# Substitutions in a minibinder directed at an archaeal 4-vinyl reductase domain

The target was a 4-vinyl reductase (4VR) domain-containing protein from unclassified Candidatus Bathyarchaeota, possibly a single domain of it: MPKHSFSFQFVTFNDMVSALELIFSPSAASVILFTAAVRCGAQSYNRMKKEFGTKEEALRRLSELKRKENWGKLTFRDVDFVKGSGKVIVADAFETIACKAEGGREAGQPCCNFLRGFLTGFLSELFEKSMTVNEEKCAGNGDEHCVFTFR

The starting design was a 90-residue minibinder: GPTLEEVEAIKKYVNEELDADLFPFEAYVLRLMFATLDRELAAVNNAPDAGSEAAEREIRRIENGYKGVVAVARRFLRRAAKYLKEEAKQ

A model of the two together, with the target as the first chain:
């Protein structure tokens, strides 16, 4: 069975983001990218849901899968499994490479709209509620790692 | 730039043949971009000011959008074909 290569995904991702920004404004493109990513996250959950019995296992499996796919190393912190809140630290996030390669993004703004959307979609399905995910720190903006909060 | 025939051929392939299970992000974004441009083109052609100078500027913007999406789709499809060939050797 064919698989995505890491290299192929990065170049294609950059192309897609550039096309979105050309066709729409950068701000509209960011919203569209987020929306596309929410669908991808929900779809990923639905493919994985038979592979775990607890929400803690789901997060561990997600971290394992995304590291294997070279999206980044996801580390979940301060997770409240009842309320559906917590933090995700992402080392080597693929999207920060794309942000830097494109240049011209507004300084001081987090850039990982795809990852934010993906986490939103996945965690919304997992916790069965509408999640809010914010990127608090971004390696594309000079921080050590990307840090997302979800609630 | 791509001809109208090339745009339609690539759009048809992306909408009908591209494996969304294997390339979920690429399929979703390409399909959304084509659907959005199709909707915008229909809207400008059906507006009360169709044929105006403002409508013509909007059509040119939309045409540039198609050009951009087709270029991206062609690069992606070439890479996808190469990737699938390499996987088939294993």
């Amino acid at each position: 069975m064919p698989k995505h290569s890491f290299s192929f995904q990065f170049v294609t991702f950059n192309d897609m983001v550039s096309a979105l920004e050309l066709i729409f404004s950068p701000s509209a493109a960011s919203v569209i990218l987020f929306t596309a990513a929410v669908r991808c996250g929900a779809q990923s959950y639905n493919r994985m849901k038979k592979e775990f019995g607890t929400k803690e296992e789901a997060l561990r499996r997600l971290s394992e899968l995304k590291r294997k796919e070279n999206w980044g190393k996801l580390t979940f912190r301060d997770v409240d499994f009842v309320k559906g809140s917590g933090k995700v630290i992402v080392a080597d996030a693929f999207e920060t490479i794309a942000c830097k390669a494109e240049g011209g993004r507004e300084a001081g703004q987090p850039c990982c709209n795809f990852l934010r959307g993906f986490l939103t979609g996945f965690l919304s399905e997992l916790f069965e509620k509408s999640m809010t995910v914010n990127e608090e720190k971004c390696a594309g903006n000079g921080d050590e790692h990307c840090v997302f909060t979800f609630r | 730039g791509p001809t109208l025939e090339e745009v339609e051929a690539i759009k048809k392939y992306v909408n009908e043949e591209l494996d969304a299970d294997l390339f979920p992000f690429e399929a979703y974004v390409l399909r959304l971009m084509f659907a959005t441009l199709d909707r915008e083109l229909a809207a400008v052609n059906n507006a009360p000011d169709a044929g105006s100078e403002a409508a013509e500027r909007e059509i040119r913007r939309i045409e540039n959008g198609y050009k951009g999406v087709v270029a991206v789709a062609r690069r992606f499809l070439r890479r996808a074909a190469k990737y699938l060939k390499e996987e088939a050797k294993q």

The site was largely helical, with a hydrophobic surface formed by target Phe13, Met16, Ala19, Leu20, Ile23, Phe24, Ile32, Leu33 and Ala36, and polar residues including Thr12, Asp15 and Arg39. The binder engaged it through its second and third helices and the loop preceding helix 2. Every structure and effect on binding described here came from a prediction model's assessment of the interface, and none was measured. Each round tested one substitution in the current lead, the best design up to that point.

## Helix 1 and the adjoining loop

In round 1, Glu17Gly was predicted to be very harmful. Binder Glu17, in helix 1, had no consistent contact with the target, yet the variant could not be placed reliably on the site. Glycine favors helices poorly, so the effect may have come through the binder's own fold.

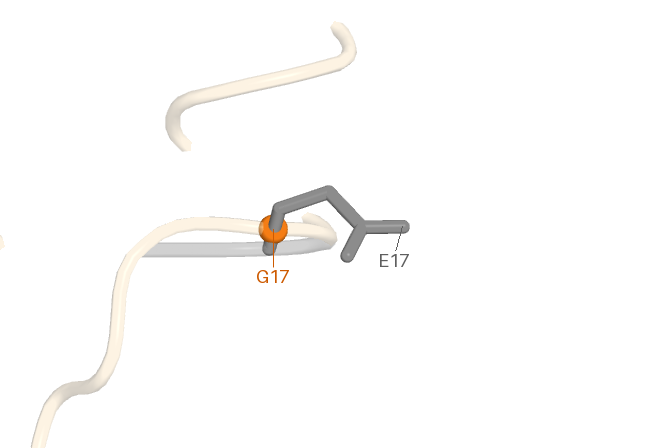
Glu17Gly overlaid on the earlier design's pose, with the old side chain gray and the new one orange; target residues, blue in these close-ups, are too distant to be drawn here. Here and below, any dashes link polar atoms that lie close in one sampled model; the text follows the consensus of the predictions, so the two can differ.

With Phe23Leu in round 2, predicted affinity fell sharply. Phe23, in the binder's loop, had only grazed target His4, and the leucine variant had no well-defined binding mode. So light a contact hardly explains the loss; the ring may also have supported the loop's shape.

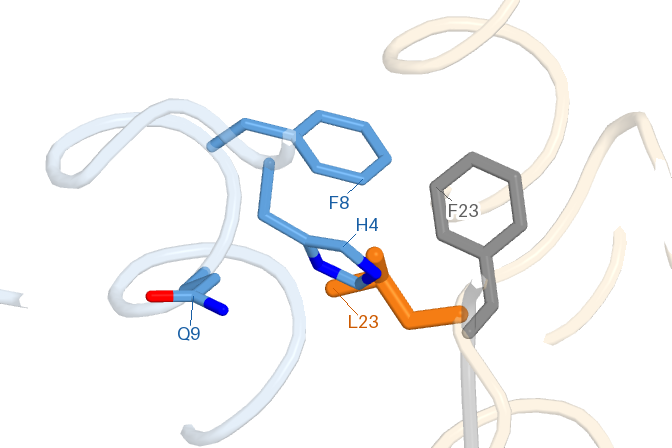
Phe23Leu overlaid on the earlier design's pose, with target His4, Phe8 and Gln9.

## Along helix 2

Round 3 introduced Glu40Lys, which was predicted to be helpful and was carried forward. The glutamate had made no persistent contact with the target, while the lysine brushed target Ile23. Its long aliphatic stem may suit this hydrophobic edge, although the contact was too light to account clearly for the gain.

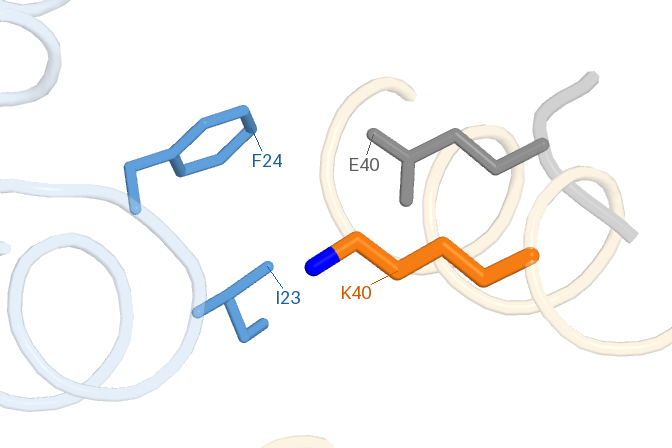
Glu40Lys beside target Ile23 and Phe24.

Predicted affinity fell with Glu26Gln in round 4. Both side chains rested against target Met16, so the contacts did not explain the difference. The two are similar in size and shape, which suggests that the negative charge contributed something.

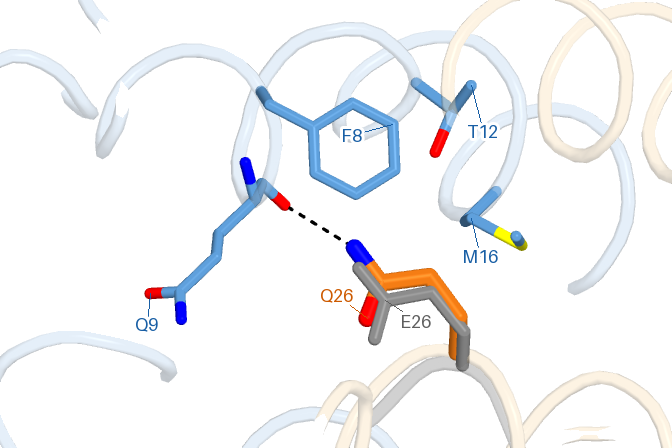
Glu26Gln with target Phe8, Gln9, Thr12 and Met16.

Val29Ala, in round 5, was predicted to be harmful. Binder Val29 had sat snugly against target Met16 and Leu20, whereas alanine only just reached them. Removing the branched side chain probably left this hydrophobic patch underfilled.

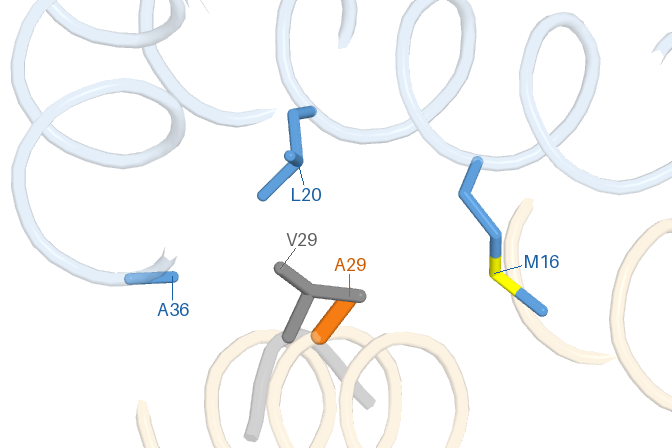
Val29Ala with target Met16, Leu20 and Ala36.

In round 6, Leu30Arg caused a large fall in predicted affinity. The binder's leucine had lain against target Met16, and with arginine the model found no dependable arrangement of the complex. A long, charged side chain is probably costly to accommodate beside this nonpolar residue.

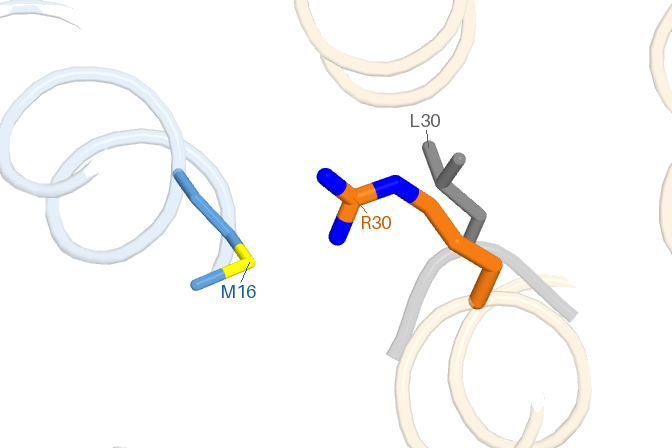
Leu30Arg next to target Met16.

## Helices 2 and 3 around target Met16

Round 7 tested Val72Asn, which was predicted to be strongly harmful. From binder helix 3, Val72 had contacted target Asp15 and Met16; the asparagine variant was not docked with any certainty. Its amide may have been a poor substitute for a compact nonpolar group against the methionine.

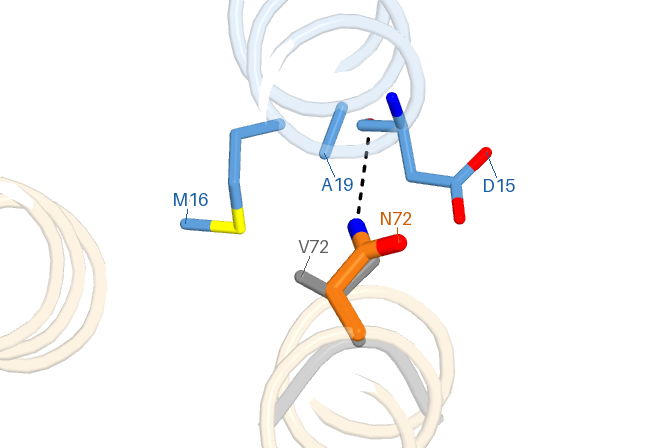
Val72Asn with target Asp15, Met16 and Ala19.

Predicted affinity dropped steeply with Phe25Tyr in round 8. Binder Phe25 had nestled among target Phe13, Met16, Leu33, Ala36 and Phe114, and the variant lacked a reliable binding mode. Tyrosine adds only a hydroxyl, but this hydrophobic pocket probably offered it neither room nor a good hydrogen-bond partner.

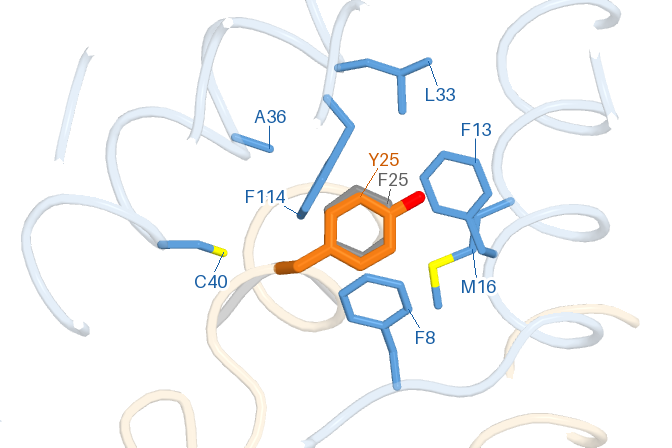
Phe25Tyr among target Phe8, Phe13, Met16, Leu33, Ala36, Cys40 and Phe114.

## The loop before helix 2

Phe23Thr, in round 9, was predicted to be very harmful. In the current lead, binder Phe23 lay against target His4 and Phe8, while the threonine variant's position was unresolved. Since hydrophobic leucine had also fared badly, the size or flat face of the aromatic ring seemed to matter.

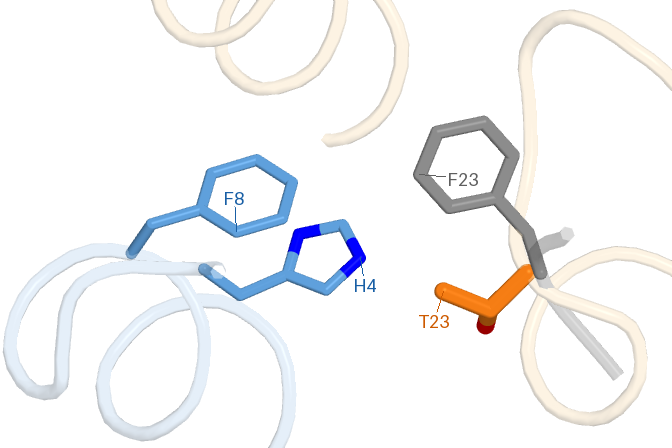
Phe23Thr overlaid on the earlier design's pose, with target His4 and Phe8.

In round 10, Asp21Gly lowered predicted affinity greatly. Binder Asp21 had formed backbone hydrogen bonds with target Gln43 and Arg47, and no trustworthy complex emerged for the variant. Glycine retains the backbone groups, so added loop flexibility or the loss of a negative charge near Arg47 may have been responsible.

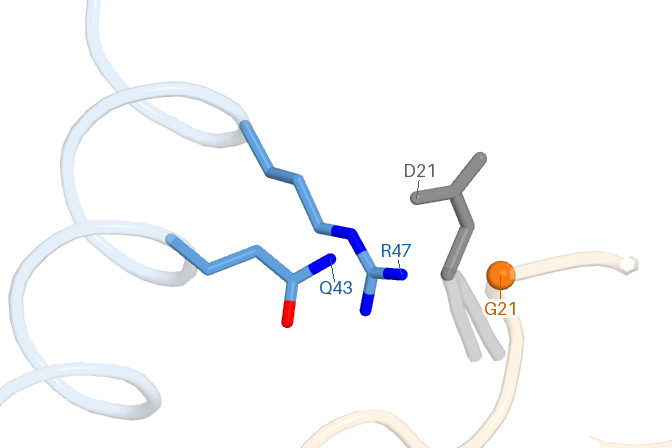
Asp21Gly overlaid on the earlier design's pose, with target Gln43 and Arg47.

## Outer and inner positions of the helices

Predicted affinity rose with Arg39Ala in round 11, and the variant became the current lead, retaining Lys40. Neither residue at binder position 39 contacted the target consistently, leaving no direct explanation. Alanine may have stabilized helix 2 or relieved repulsion with the neighboring lysine.

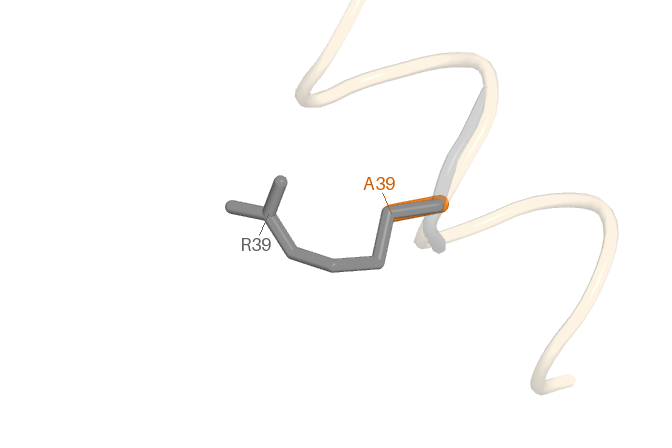
Arg39Ala, with no target residue near enough to be drawn.

Round 12 applied Glu26Gln to this new lead, and it was predicted to be very harmful. Glutamate had rested against target Thr12 and Met16. Glutamine kept the Met16 contact, met target Gln9 and hydrogen-bonded to its backbone and to Thr12, while binder Pro24 lost contact with target Cys40. The new hydrogen bonds thus brought no net benefit, and both backgrounds favored the charged residue.

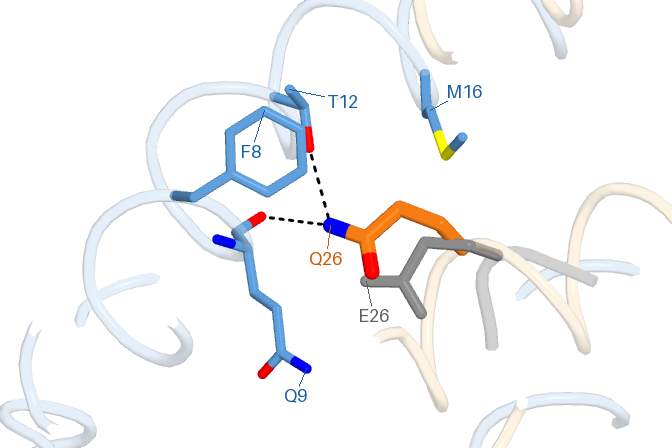
Glu26Gln with target Phe8, Gln9, Thr12 and Met16.

With Val72Leu in round 13, predicted affinity fell markedly. The valine's contacts with target Asp15 and Met16 gave way to an uncertain placement of the whole binder. Leucine is nonpolar but, like asparagine, extends farther than valine, so both results pointed to a tight space suited to a short side chain.

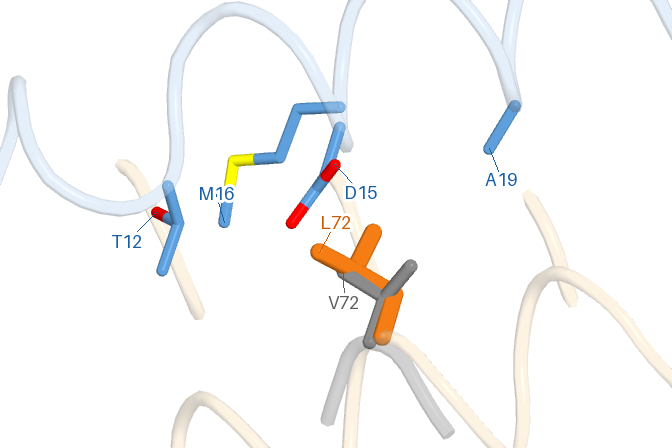
Val72Leu with target Thr12, Asp15, Met16 and Ala19.

## The margins of the interface

Ala20Ser was predicted to be highly harmful in round 14. This alanine in the binder's loop had lightly touched target Gln43, and serine made no lasting contact. That small change does not readily explain the result, though the hydroxyl may have disturbed the loop.

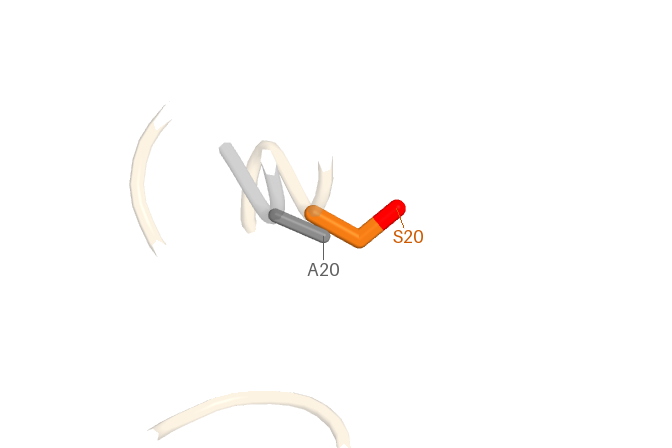
Ala20Ser, with no target residue near enough to be drawn.

In round 15, Val69Ser produced a large fall in predicted affinity. Both residues at this helix 3 position only skimmed target Ile23. Binder Lys40 gained packing against Ile23 and a hydrogen bond to its backbone, but binder Asp21, Pro24 and Phe25 lost their respective contacts with target Arg47, Cys40 and Phe13. The smaller, polar serine may have let the binder shift, loosening the other end of the interface.

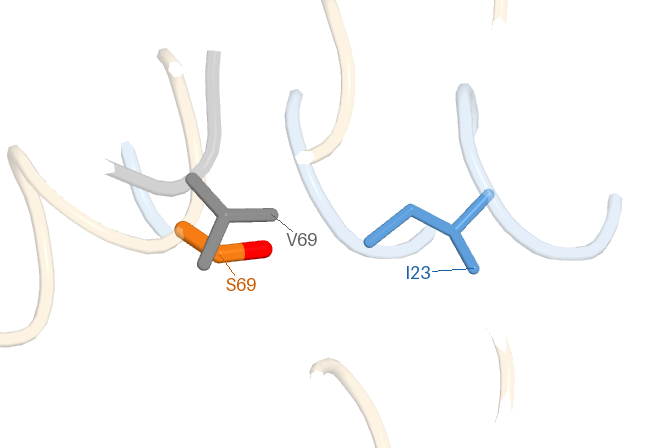
Val69Ser beside target Ile23.

## Aromatic positions on the binding face

Round 16 introduced Phe76Asp, predicted to be severely harmful. The ring on binder helix 3 had covered target Thr12 and Met16, and the variant could not be positioned convincingly. Aspartate removed that cover and probably set an unfavorable charge against the methionine, not far from target Asp15.

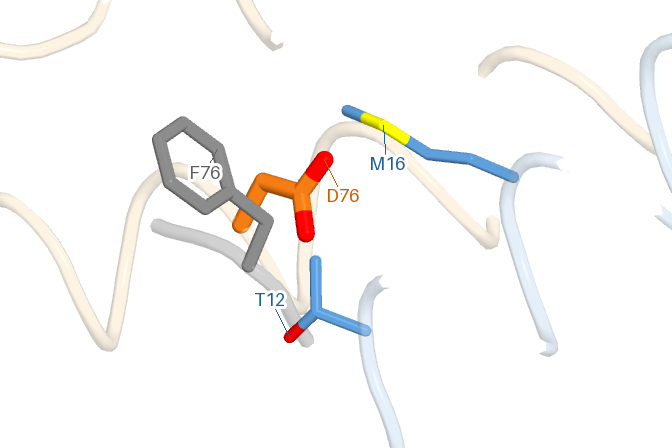
Phe76Asp with target Thr12 and Met16.

With Tyr28Asn in round 17, predicted affinity rose substantially, and the substitution joined Ala39 and Lys40 in the current lead. Asparagine preserved the tyrosine's contacts with target Ala36 and Arg39 and added a hydrogen bond to target Gln43. Binder Leu32 also gained contacts with target Thr35, Ala36 and Arg39, suggesting that the smaller side chain let helix 2 settle closer. The gain came although binder Asp21 lost its backbone hydrogen bond with target Arg47 and binder Pro24 parted from target Cys40 and Gln43.

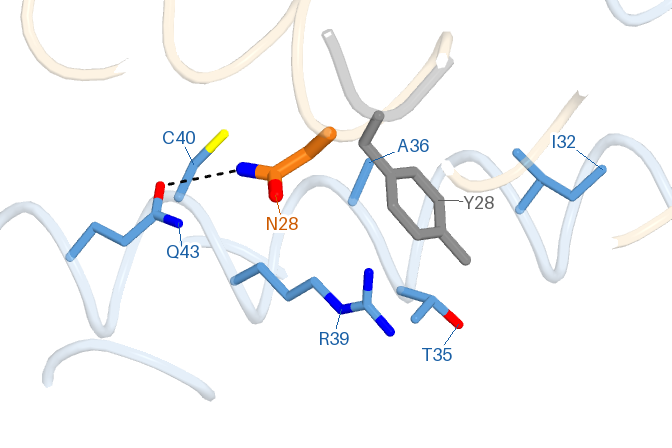
Tyr28Asn with target Ile32, Thr35, Ala36, Arg39, Cys40 and Gln43.

In round 18, Phe25Tyr was again predicted to be very harmful, now alongside Asn28. The binder's phenylalanine had fitted against target Phe13, Met16, Leu33 and Phe114, and tyrosine once more left the binding mode undefined. The pocket appeared intolerant of the hydroxyl in either background.

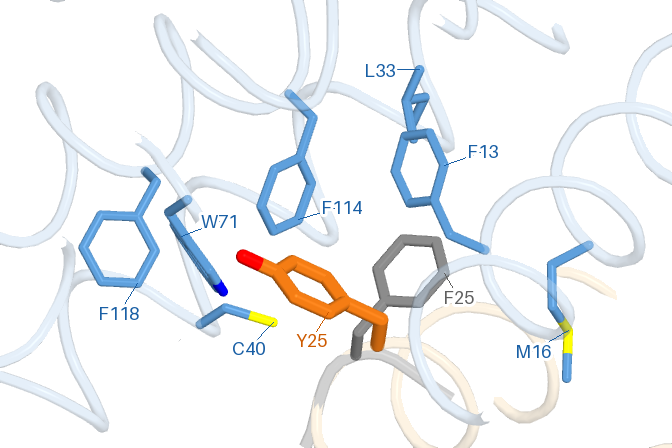
Phe25Tyr overlaid on the earlier design's pose, with target Phe13, Met16, Leu33, Cys40, Trp71, Phe114 and Phe118.

## The resulting design and the preferences of the site

The best design overall carried Tyr28Asn/Arg39Ala/Glu40Lys. Its interface was modelled with confidence, and its predicted affinity was far above that of the starting design.

Its sequence was: GPTLEEVEAIKKYVNEELDADLFPFEANVLRLMFATLDAKLAAVNNAPDAGSEAAEREIRRIENGYKGVVAVARRFLRRAAKYLKEEAKQ

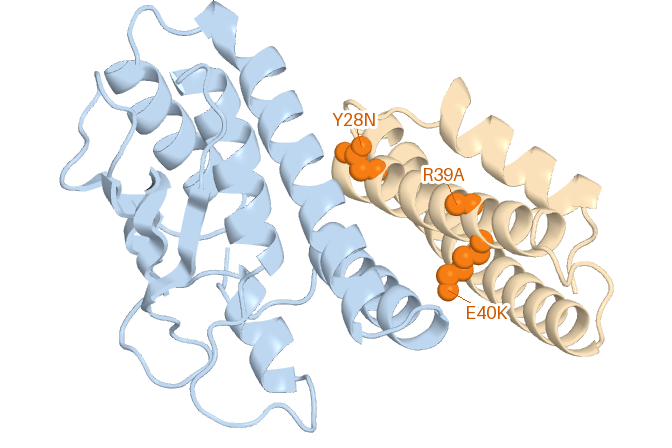
The whole final complex, with the target pale blue, the binder pale orange and the side chains that differ from the start as orange spheres.

The predictions favored a closely fitted hydrophobic center: binder Phe25 in the pocket lined by target Phe13, Met16, Leu33 and Phe114, Val29 against target Leu20, and Leu30, a compact Val72 and Phe76 around target Met16. Binder Leu32, Met33, Thr36 and Leu37 extended this surface toward target Ile32 and Phe24, and binder Arg75 and Arg79 formed salt bridges with target Asp15, although none of these positions was varied.

Around that center, the predictions favored a small polar residue at binder position 28, able to hydrogen-bond with target Gln43, along with glutamate at 26 and an aromatic ring at 23 facing target Phe8. Alanine at 39 and lysine at 40 were preferred for less evident reasons. The changes to avoid, by the same predictions, were polar or charged groups in the hydrophobic center, a smaller residue at 29, a longer one at 72, glycine at 17 or 21, and serine at 20 or 69, even where the original side chain had little contact with the target.